# Mutating an antibody Fv against a Eubacteriales recombinase family protein

The target, a recombinase family protein from Eubacteriales: MEQRRGAWIYCAIDAPDDTHDTLKEQFKQLIDYADQMELEVVGSSSDVGAKPLWERNGFRQFVNQVQKGSVKVLLIMNRNCLSRSSMQLARVQILQESHGVRVYSPMEGEIGFSH

The starting Fv, numbered sequentially along each chain: VH: QVQLVQSGAEVKKPGSSVKVSCKASGGSLYNDIVSWVRQAPGQGLEWMGWIIQFYGFTNYAQKFQGRVIITADESSNTAYMELNSLKSEDTAVYYCAKTNSNDDGGSFFPLANAFGIWGQGTMVTVSS VL: DIVLTQTPLSLPVSLGDQASISCRSSQSRGPEYVMVRLHWYLQKPGQSPKLLIYKASNRFSGVPDRFSGSGSGTDFTLKISRVEAEDLGVYFCSQVRTTPPSTFGAGTKLELK

A model of the two together, with the target as the first chain:
């Protein structure tokens, strides 16, 4: 417990807007999860709609923080917050490997994208 | 440039409550992190809590859990701090402060950042 | 919980002196992580605190270059190369966190001898 890893909370829904406060509920659950995992939350970003990951402003903010070296953990509600596209998930795997980033979900545990 | 203007000084009796307002001009608080900090006379700064209005989420220092309520109202661009069950040791200047906004817009909340913009402070005196 | 220990608590100076203020974090040392969360503020008499240095070493907009911040691990220093009258007041270090909550050092009063 001497040091907490830096974590980023990423909230996302496929819907074009958040009429049911789903992003707020995701953030609440993920910040509680970060505390249980003894992570230090560096920041958070959110996206709505089903754009490809690298076109999403909130996801790009996460990538920028990884590239600055301050973030080693991504917290998401489940893998559907990212993408169902195998090509997009392969790009996430490359990000993980090149920067040592690990992805966790309170529903799924540690999430892997490789084979 | 964003400015934070707080409500005026208040004199309160022990056991009562106070609600201090913090109105922003020159930018919206909705996508910002707003913190509340107090300073008793002749003492240092004491962090009380923060709010992220976009997420409807508050976090409070353990010392103030159960007595402090931090809220915000998007339509008036105003954050609020309510402190209940006032005691004489709650006599202090109460400040609101915010992180610097990202000019790029969007839902981006850098939680490690410094407080670049402060309100003028609100003196709350608790005396019988 | 994080404790920030500032030394000295009072620093009497003459104008033109060099000044140095220390802040030690009880947070464990090591990674750059503590540095990105450590900030310095100046509170002049009768005024709100103002940000001077963010992330240990970066001067905030409008802060004169006579102010510098440095540090590693858990030990951080604010230096003023030549004290001017407008620099008098109380200096606070701060470490920002989400859990446990953010904290401030007790302050260092920079005052004339």
């Amino acid at each position: 417990m001497e040091q907490r890893r830096g974590a980023w909370i990423y909230c996302a829904i496929d819907a074009p807007d958040d009429t049911h406060d789903t992003l707020k509920e995701q953030f609440k659950q993920l910040i509680d999860y970060a505390d249980q995992m003894e992570l230090e939350v560096v920041g958070s970003s959110s996206d709505v709609g089903a754009k490809p990951l690298w076109e999403r402003n909130g996801f790009r903010q996460f990538v920028n923080q990884v590239q600055k070296g301050s973030v080693k953990v991504l917290l998401i509600m489940n893998r559907n917050c990212l993408s169902r596209s195998s090509m997009q998930l392969a790009r996430v795997q490359i990000l993980q490997e090149s920067h040592g980033v690990r992805v966790y979900s309170p529903m799924e545990g540690e999430i892997g994208f490789s084979h | 440039q964003v400015q934070l203007v707080q409500s005026g000084a208040e004199v309160k009796k022990p056991g009562s409550s106070v609600k201090v307002s913090c109105k922003a001009s020159g930018g919206s608080l909705y996508n910002d992190i707003v913190s509340w900090v107090r300073q008793a006379p002749g003492q240092g700064l004491e962090w009380m809590g923060w709010i992220i209005q976009f997420y409807g989420f508050t976090n409070y220092a353990q010392k103030f859990q159960g007595r402090v309520i931090i809220t915000a109202d998007e339509s008036s661009n105003t954050a609020y701090m309510e402190l209940n069950s006032l005691k004489s040791e709650d006599t202090a200047v109460y400040y609101c402060a915010k992180t610097n906004s990202n000019d790029d817009g969007g839902s981006f909340f850098p939680l490690a950042n410094a407080f670049g913009i402060w309100g003028q402070g609100t003196m709350v005196t608790v005396s019988s | 919980d994080i404790v920030l220990t500032q030394t000295p608590l009072s620093l009497p100076v003459s104008l033109g002196d060099q000044a140095s203020i220390s802040c030690r974090s009880s947070q464990s040392r090591g990674p750059e992580y503590v540095m990105v969360r450590l900030h310095w503020y100046l509170q002049k008499p009768g005024q709100s605190p103002k940000l001077l240095i963010y992330k240990a070493s970066n001067r905030f907009s409008g802060v004169p270059d006579r102010f510098s911040g440095s540090g590693s691990g858990t030990d951080f220093t604010l230096k003023i190369s030549r004290v001017e009258a407008e620099d008098l007041g109380v200096y606070f270090c701060s470490q920002v966190r989400t859990t446990p909550p953010s904290t401030f050092g007790a302050g260092t009063k920079l005052e004339l001898k």

All structures and outcomes here were computed, and none was confirmed by experiment.

## The light-chain loops and CDR-H3

With heavy Phe109Leu, light Ser28Leu and light Tyr33Lys, predicted recognition of the target deteriorated sharply. Heavy Phe109 in CDR-H3 had made a backbone hydrogen bond to target Ser44. In CDR-L1, light Ser28 had grazed target Gln3, and light Tyr33 had rested against target Arg5, Gly6 and Glu40. The variant could not be placed reliably, so no new contacts explained the loss. The starting design remained the parent, meaning the best design so far and the basis of the next variant.

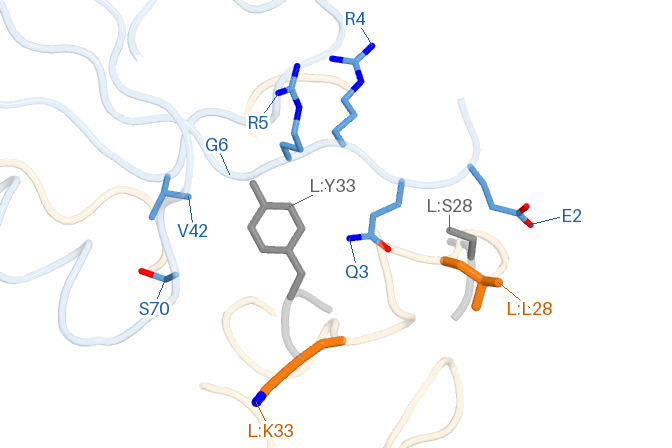
Light Tyr33Lys and Ser28Leu overlaid on the parent's pose near target Gln3, Arg5 and Gly6, with old side chains gray, new ones orange and target residues blue. Throughout, dashed lines are the polar contacts of just the one model drawn; the text goes by what most predictions agree on, which may be fewer bonds.

The binder was next altered by heavy Phe54Leu, heavy Leu111Gly and light Thr99Arg. Its modelled grip loosened greatly. Heavy Leu54 only brushed target Ser46, where the ring had packed, and heavy Gly111 gave up the packing against target Val41 and Gly43 and the backbone bond to Val42. Hydrogen bonds to target Ser44 and Ser46 also disappeared. Light Arg99 gained a salt bridge to target Asp32, but light-chain gains apparently could not offset the loosened heavy chain.

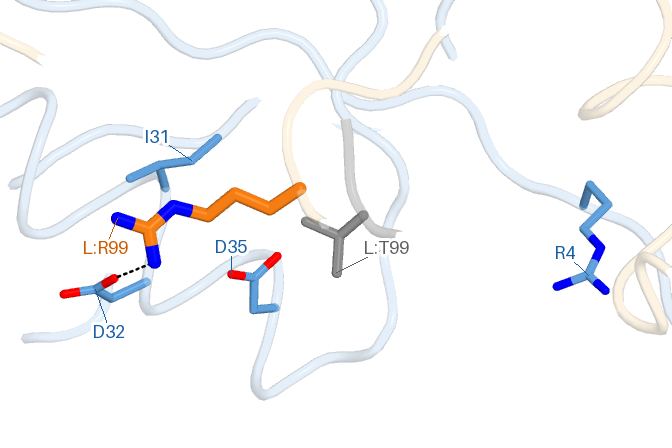
Light Thr99Arg beside target Arg4, Ile31, Asp32 and Asp35.

When heavy Phe108Tyr and light Thr99Ser were applied, predicted binding strengthened. Heavy Tyr108 lay against target Trp8 and Gln61 just as phenylalanine had, and light Ser99 stayed at the fringe. A hydroxyl may have suited the partly polar patch around target Gln61, and light Arg97 no longer sat close to the like-charged target Arg4. Neither mutation was tested alone, and both passed into the new parent.

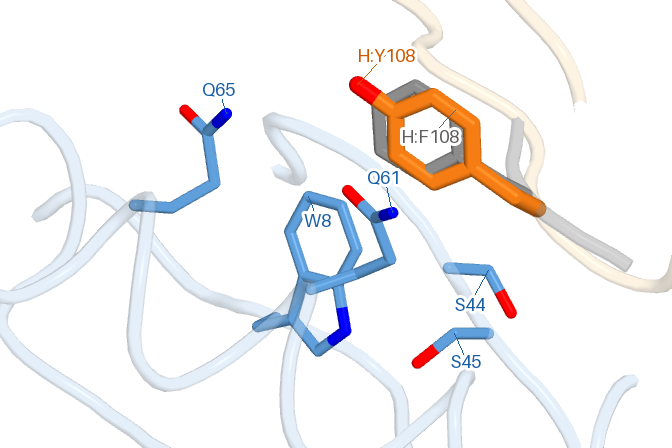
Heavy Phe108Tyr among target Trp8, Gln61 and Gln65.

## CDR-H2 and the neighbouring loops

The computed affinity conferred by heavy Ile52Gly and light Ser99Arg trailed the parent's by a wide margin. Heavy Ile52 had only skimmed target Phe27, light Ser99 had been similarly marginal, and the variant had no dependable docked structure. Such faint contacts did not explain the drop. Glycine may have removed support within CDR-H2, or arginine may have been awkward at light 99, where it had already accompanied a large loss.

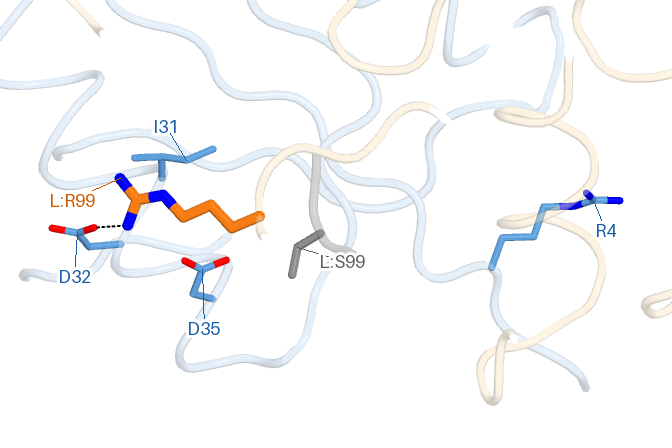
Light Ser99Arg near target Arg4, Ile31, Asp32 and Asp35.

The verdict on heavy Tyr55Arg, heavy Tyr108Phe and light Ser99Glu was greatly reduced predicted binding, with no trustworthy binding orientation. Heavy Tyr55 had packed against target Phe27 while hydrogen bonding to target Ser44 and Ser46, a combination that flexible, charged arginine would probably struggle to reproduce. The variant also removed the hydroxyl at heavy 108 and put an acid where light Ser99 had bordered target Asp35 and Glu40, so the blame could not be assigned.

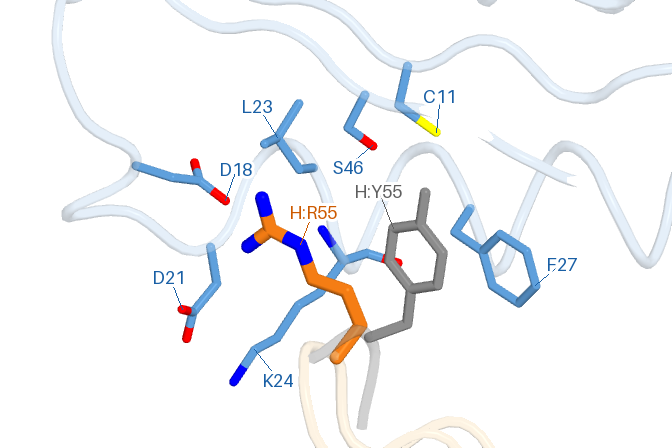
Heavy Tyr55Arg overlaid on the parent's pose, with target Leu23, Lys24, Phe27 and Ser46.

Heavy Tyr55Asp with light Arg37Tyr amounted to a major downgrade in predicted binding. The complex was too uncertain to read, but the old contacts suggested reasons. Aspartate lacked the ring and reach with which heavy Tyr55 had spanned target Phe27 and the serines, and tyrosine at light 37 could not keep arginine's salt bridge to target Glu40.

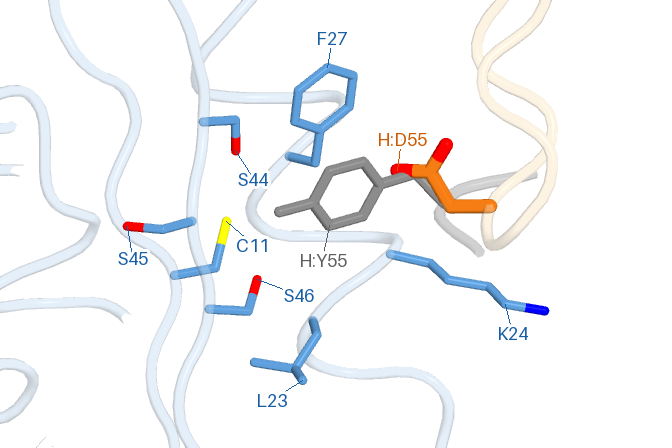
Heavy Tyr55Asp overlaid on the parent's pose, with target Phe27, Ser44 and Ser46.

## Along the target's strand at Gly43 to Ser46

Once heavy Phe109Leu and light Gly30Ala were made, predicted recognition deteriorated. Heavy Leu109 kept the backbone bond to target Ser44, and light 30 merely traded a glancing contact with target Gln3 for one with Arg5. The visible losses lay in CDR-H2, where heavy Phe54 left target Leu23 and heavy Tyr55 lost its hydrogen bond to target Ser46. One or both mutations may have shifted how the loops sat.

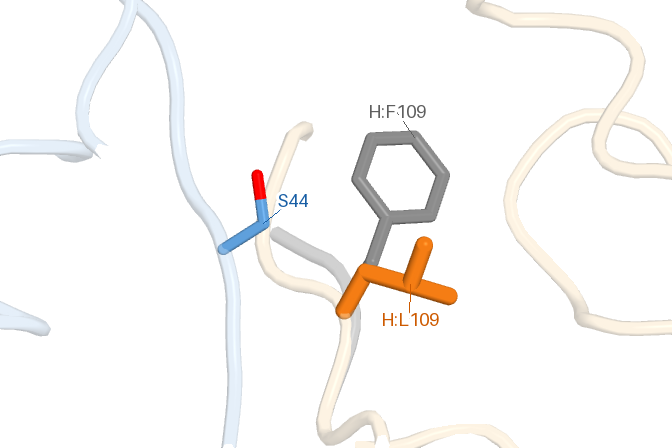
Heavy Phe109Leu next to target Ser44.

The parent was then altered by heavy Phe57Ile and heavy Leu111Met. Its computed grip became much looser. Heavy Ile57 still met target Phe27 but no longer reached Ile31 on the same helix. Heavy Met111 kept the backbone bond to target Val42 and added contact with Phe27, yet heavy Tyr55 and Ser107 lost packing against the target strand. A short, branched side chain seemed a poor substitute for the ring at heavy 57, though methionine may have contributed.

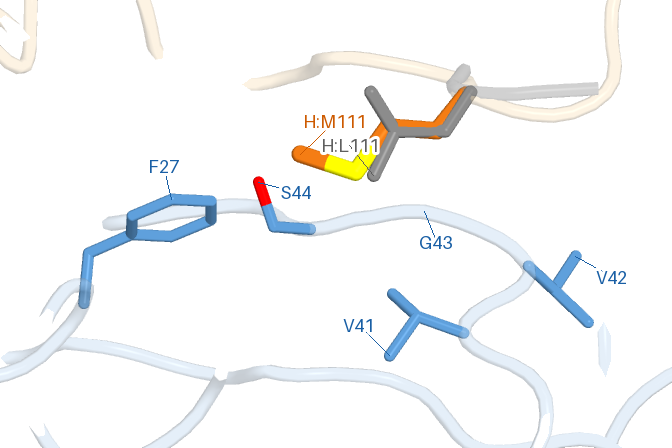
Heavy Leu111Met with target Phe27 and Val41 through Ser44.

When heavy Phe54Trp and heavy Ser107Tyr were applied, modelled binding weakened drastically and no convincing complex emerged. Heavy Phe54 had nestled against target Leu23 and Ser46, while heavy Ser107 had paired its backbone with that same serine. Both replacements were larger, so crowding around target Ser46 was a plausible cause.

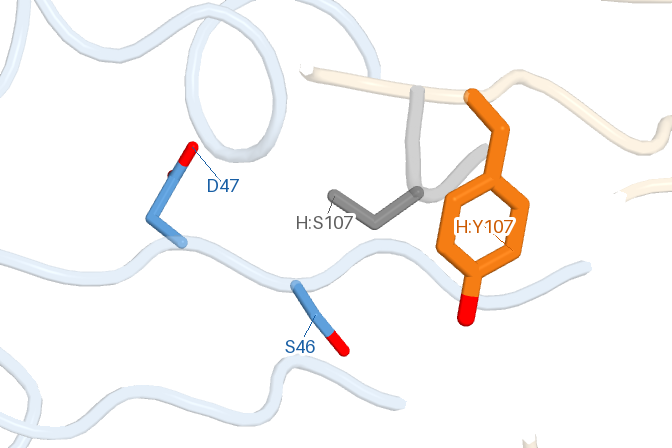
Heavy Ser107Tyr overlaid on the parent's pose, beside target Ser46 and Asp47.

The predicted affinity conferred by heavy Phe57Tyr and heavy Leu111Phe exceeded the parent's. Heavy Tyr57 preserved the ring contacts with target Phe27 and Ile31. Where heavy Leu111 had packed only against target Gly43, phenylalanine covered target Phe27 and Val41 through Ser44 and retained the backbone bond to Val42. Glycine leaves open space on a strand's surface, and a flat ring probably filled it well. That made heavy 111 the likelier contributor, although it was not isolated. Both mutations were carried forward.

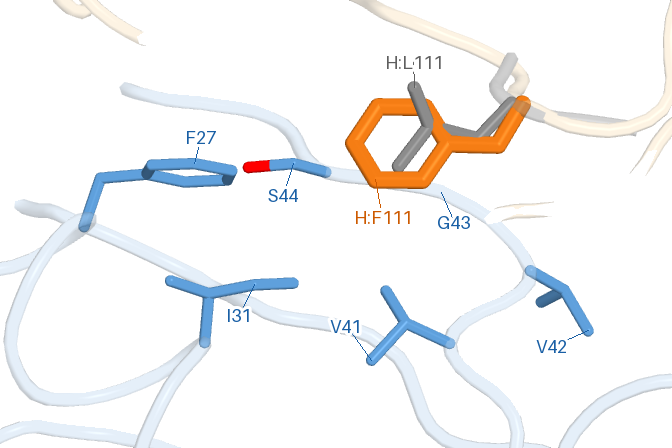
Heavy Leu111Phe with target Phe27, Ile31 and Val41 through Ser44.

The verdict on heavy Ser107Gly and light Arg29Ser was essentially unchanged predicted binding. Heavy Gly107 kept the bond to target Ser46, which ran between backbones and needed no side chain. Light Ser29 surrendered only a faint contact with target Gln3. The parent was retained.

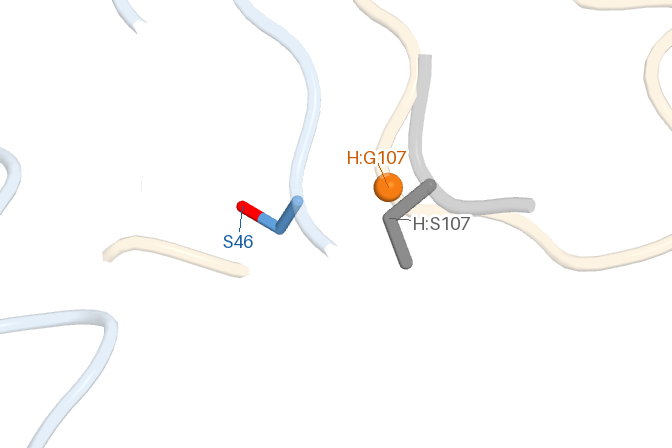
Heavy Ser107Gly beside target Ser46.

Heavy Phe54Leu with heavy Tyr108Gln was a steep downgrade in expected binding, leaving the Fv's placement unresolved. The mutations removed the rings that had rested on target Leu23 and Ser46 and on target Trp8 and Gln61, respectively. Glutamine offered polarity without tyrosine's broad face, but leucine at heavy 54 had also appeared in an earlier large loss, so either could have been responsible.

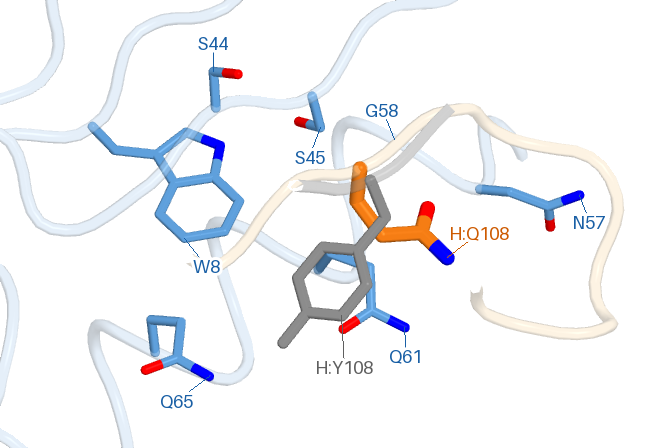
Heavy Tyr108Gln among target Trp8, Asn57, Gln61 and Gln65.

## The target's Glu40 loop and N-terminus

With heavy Ala112Arg, light Arg29Ser and light Thr98Ser, predicted recognition improved. Heavy Ala112 had scarcely reached target Val42, whereas arginine lay against it and formed a salt bridge with target Glu40. Light Ser98 turned a marginal contact into packing on target Val41 and a hydrogen bond to its backbone. Light Ser29 stayed peripheral, while light Tyr33 gained packing on target Gln3 and heavy Phe111 lost it on target Ser44. Closer engagement of the Glu40 loop seemed the best explanation, and all three mutations entered the parent.

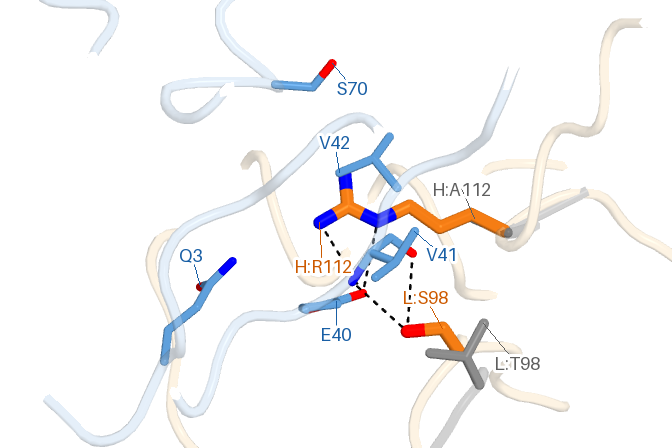
Light Thr98Ser and heavy Ala112Arg around target Glu40, Val41 and Val42.

This parent was altered by heavy Asp104Gly, light Ser29Gly and light Tyr33Gly. Its modelled grip stayed about as it was. Heavy 104 lost slight contacts with target Asn57 and Gln61, and light 29 and 33 let go of the target's N-terminus. Meanwhile light Glu32 gained packing and a hydrogen bond at target Ser70. Either the lost contacts mattered little or the new ones compensated. The glycines were not kept.

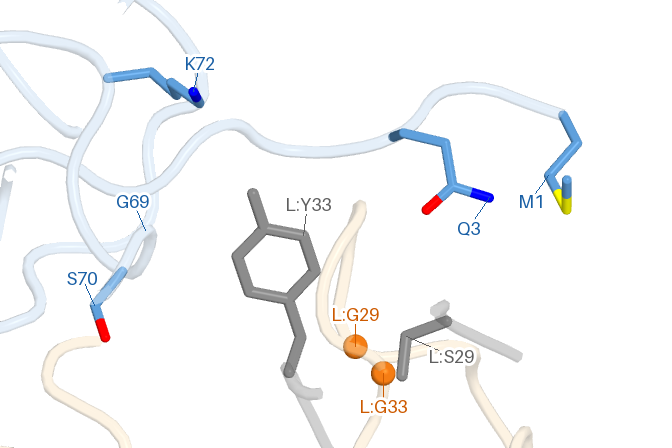
Light Tyr33Gly and Ser29Gly near target Met1, Gln3 and Ser70.

## The target's Leu23 and Phe27 patch

When heavy Phe54Ile, heavy Tyr55Ser and light Tyr33Phe were applied, predicted binding weakened severely, and no reliable arrangement was found. Heavy Phe54 had covered target Leu23 and Ser46, and heavy Tyr55 had contacted target Cys11 and Phe27 while bonding to the strand serines. Serine kept a hydroxyl but was probably too short to deliver it there. Since light 33 had just tolerated glycine, the missing heavy-chain rings were the stronger suspects.

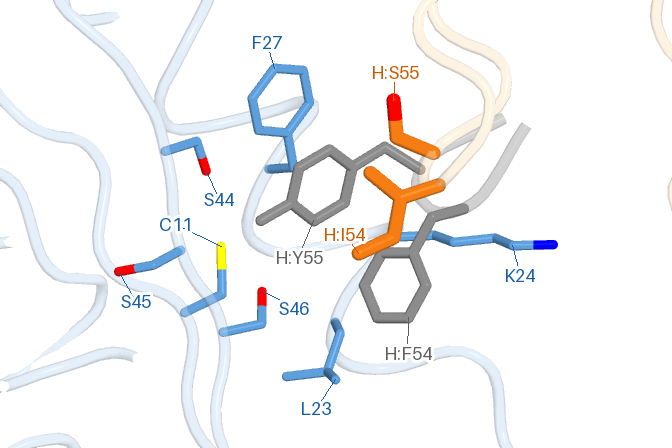
Heavy Tyr55Ser and Phe54Ile overlaid on the parent's pose, with target Cys11, Leu23, Phe27, Ser44 and Ser46.

## The interface as a whole

The best design carried heavy Phe57Tyr, Phe108Tyr, Leu111Phe and Ala112Arg with light Arg29Ser, Thr98Ser and Thr99Ser. It was predicted to bind far better than the start, through a confidently modelled interface.

Its sequence: VH: QVQLVQSGAEVKKPGSSVKVSCKASGGSLYNDIVSWVRQAPGQGLEWMGWIIQFYGYTNYAQKFQGRVIITADESSNTAYMELNSLKSEDTAVYYCAKTNSNDDGGSYFPFRNAFGIWGQGTMVTVSS VL: DIVLTQTPLSLPVSLGDQASISCRSSQSSGPEYVMVRLHWYLQKPGQSPKLLIYKASNRFSGVPDRFSGSGSGTDFTLKISRVEAEDLGVYFCSQVRSSPPSTFGAGTKLELK

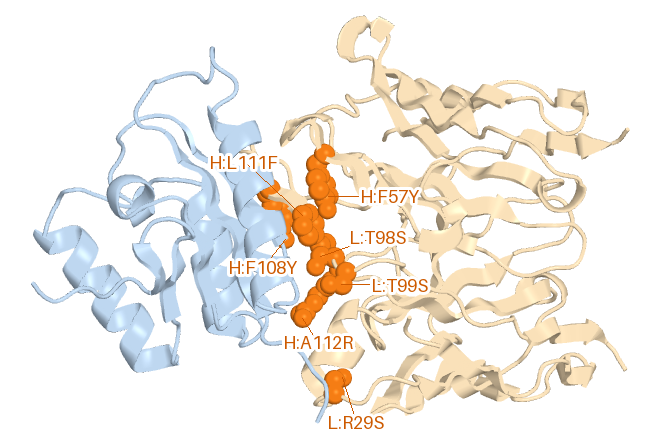
The whole final complex, with the target pale blue, the binder pale orange and side chains that differ from the start as orange spheres.

The predictions favored a CDR-H3 whose backbone at heavy 107, 109 and 111 bonded to target Ser46, Ser44 and Val42, with aromatic side chains around it. These were phenylalanine at heavy 54 against target Leu23, tyrosine at heavy 55 between target Phe27 and the serines, a ring at heavy 57 across target Phe27 and Ile31, tyrosine at heavy 108 against target Trp8 and Gln61, and phenylalanine at heavy 111 over target Gly43. Heavy 107 fared well when small, as serine or glycine. At the adjoining loop, they favored arginines at heavy 112 and light 37 for target Glu40, and serines at light 98 and 99.

Judging from mutations made in combination, the predictions argued against replacing heavy Phe54, Tyr55 or Phe109, adding bulk at heavy 107, cutting heavy 52 or 111 back to glycine, or putting a charge at light 99. Contacts with the target's N-terminus appeared much more negotiable.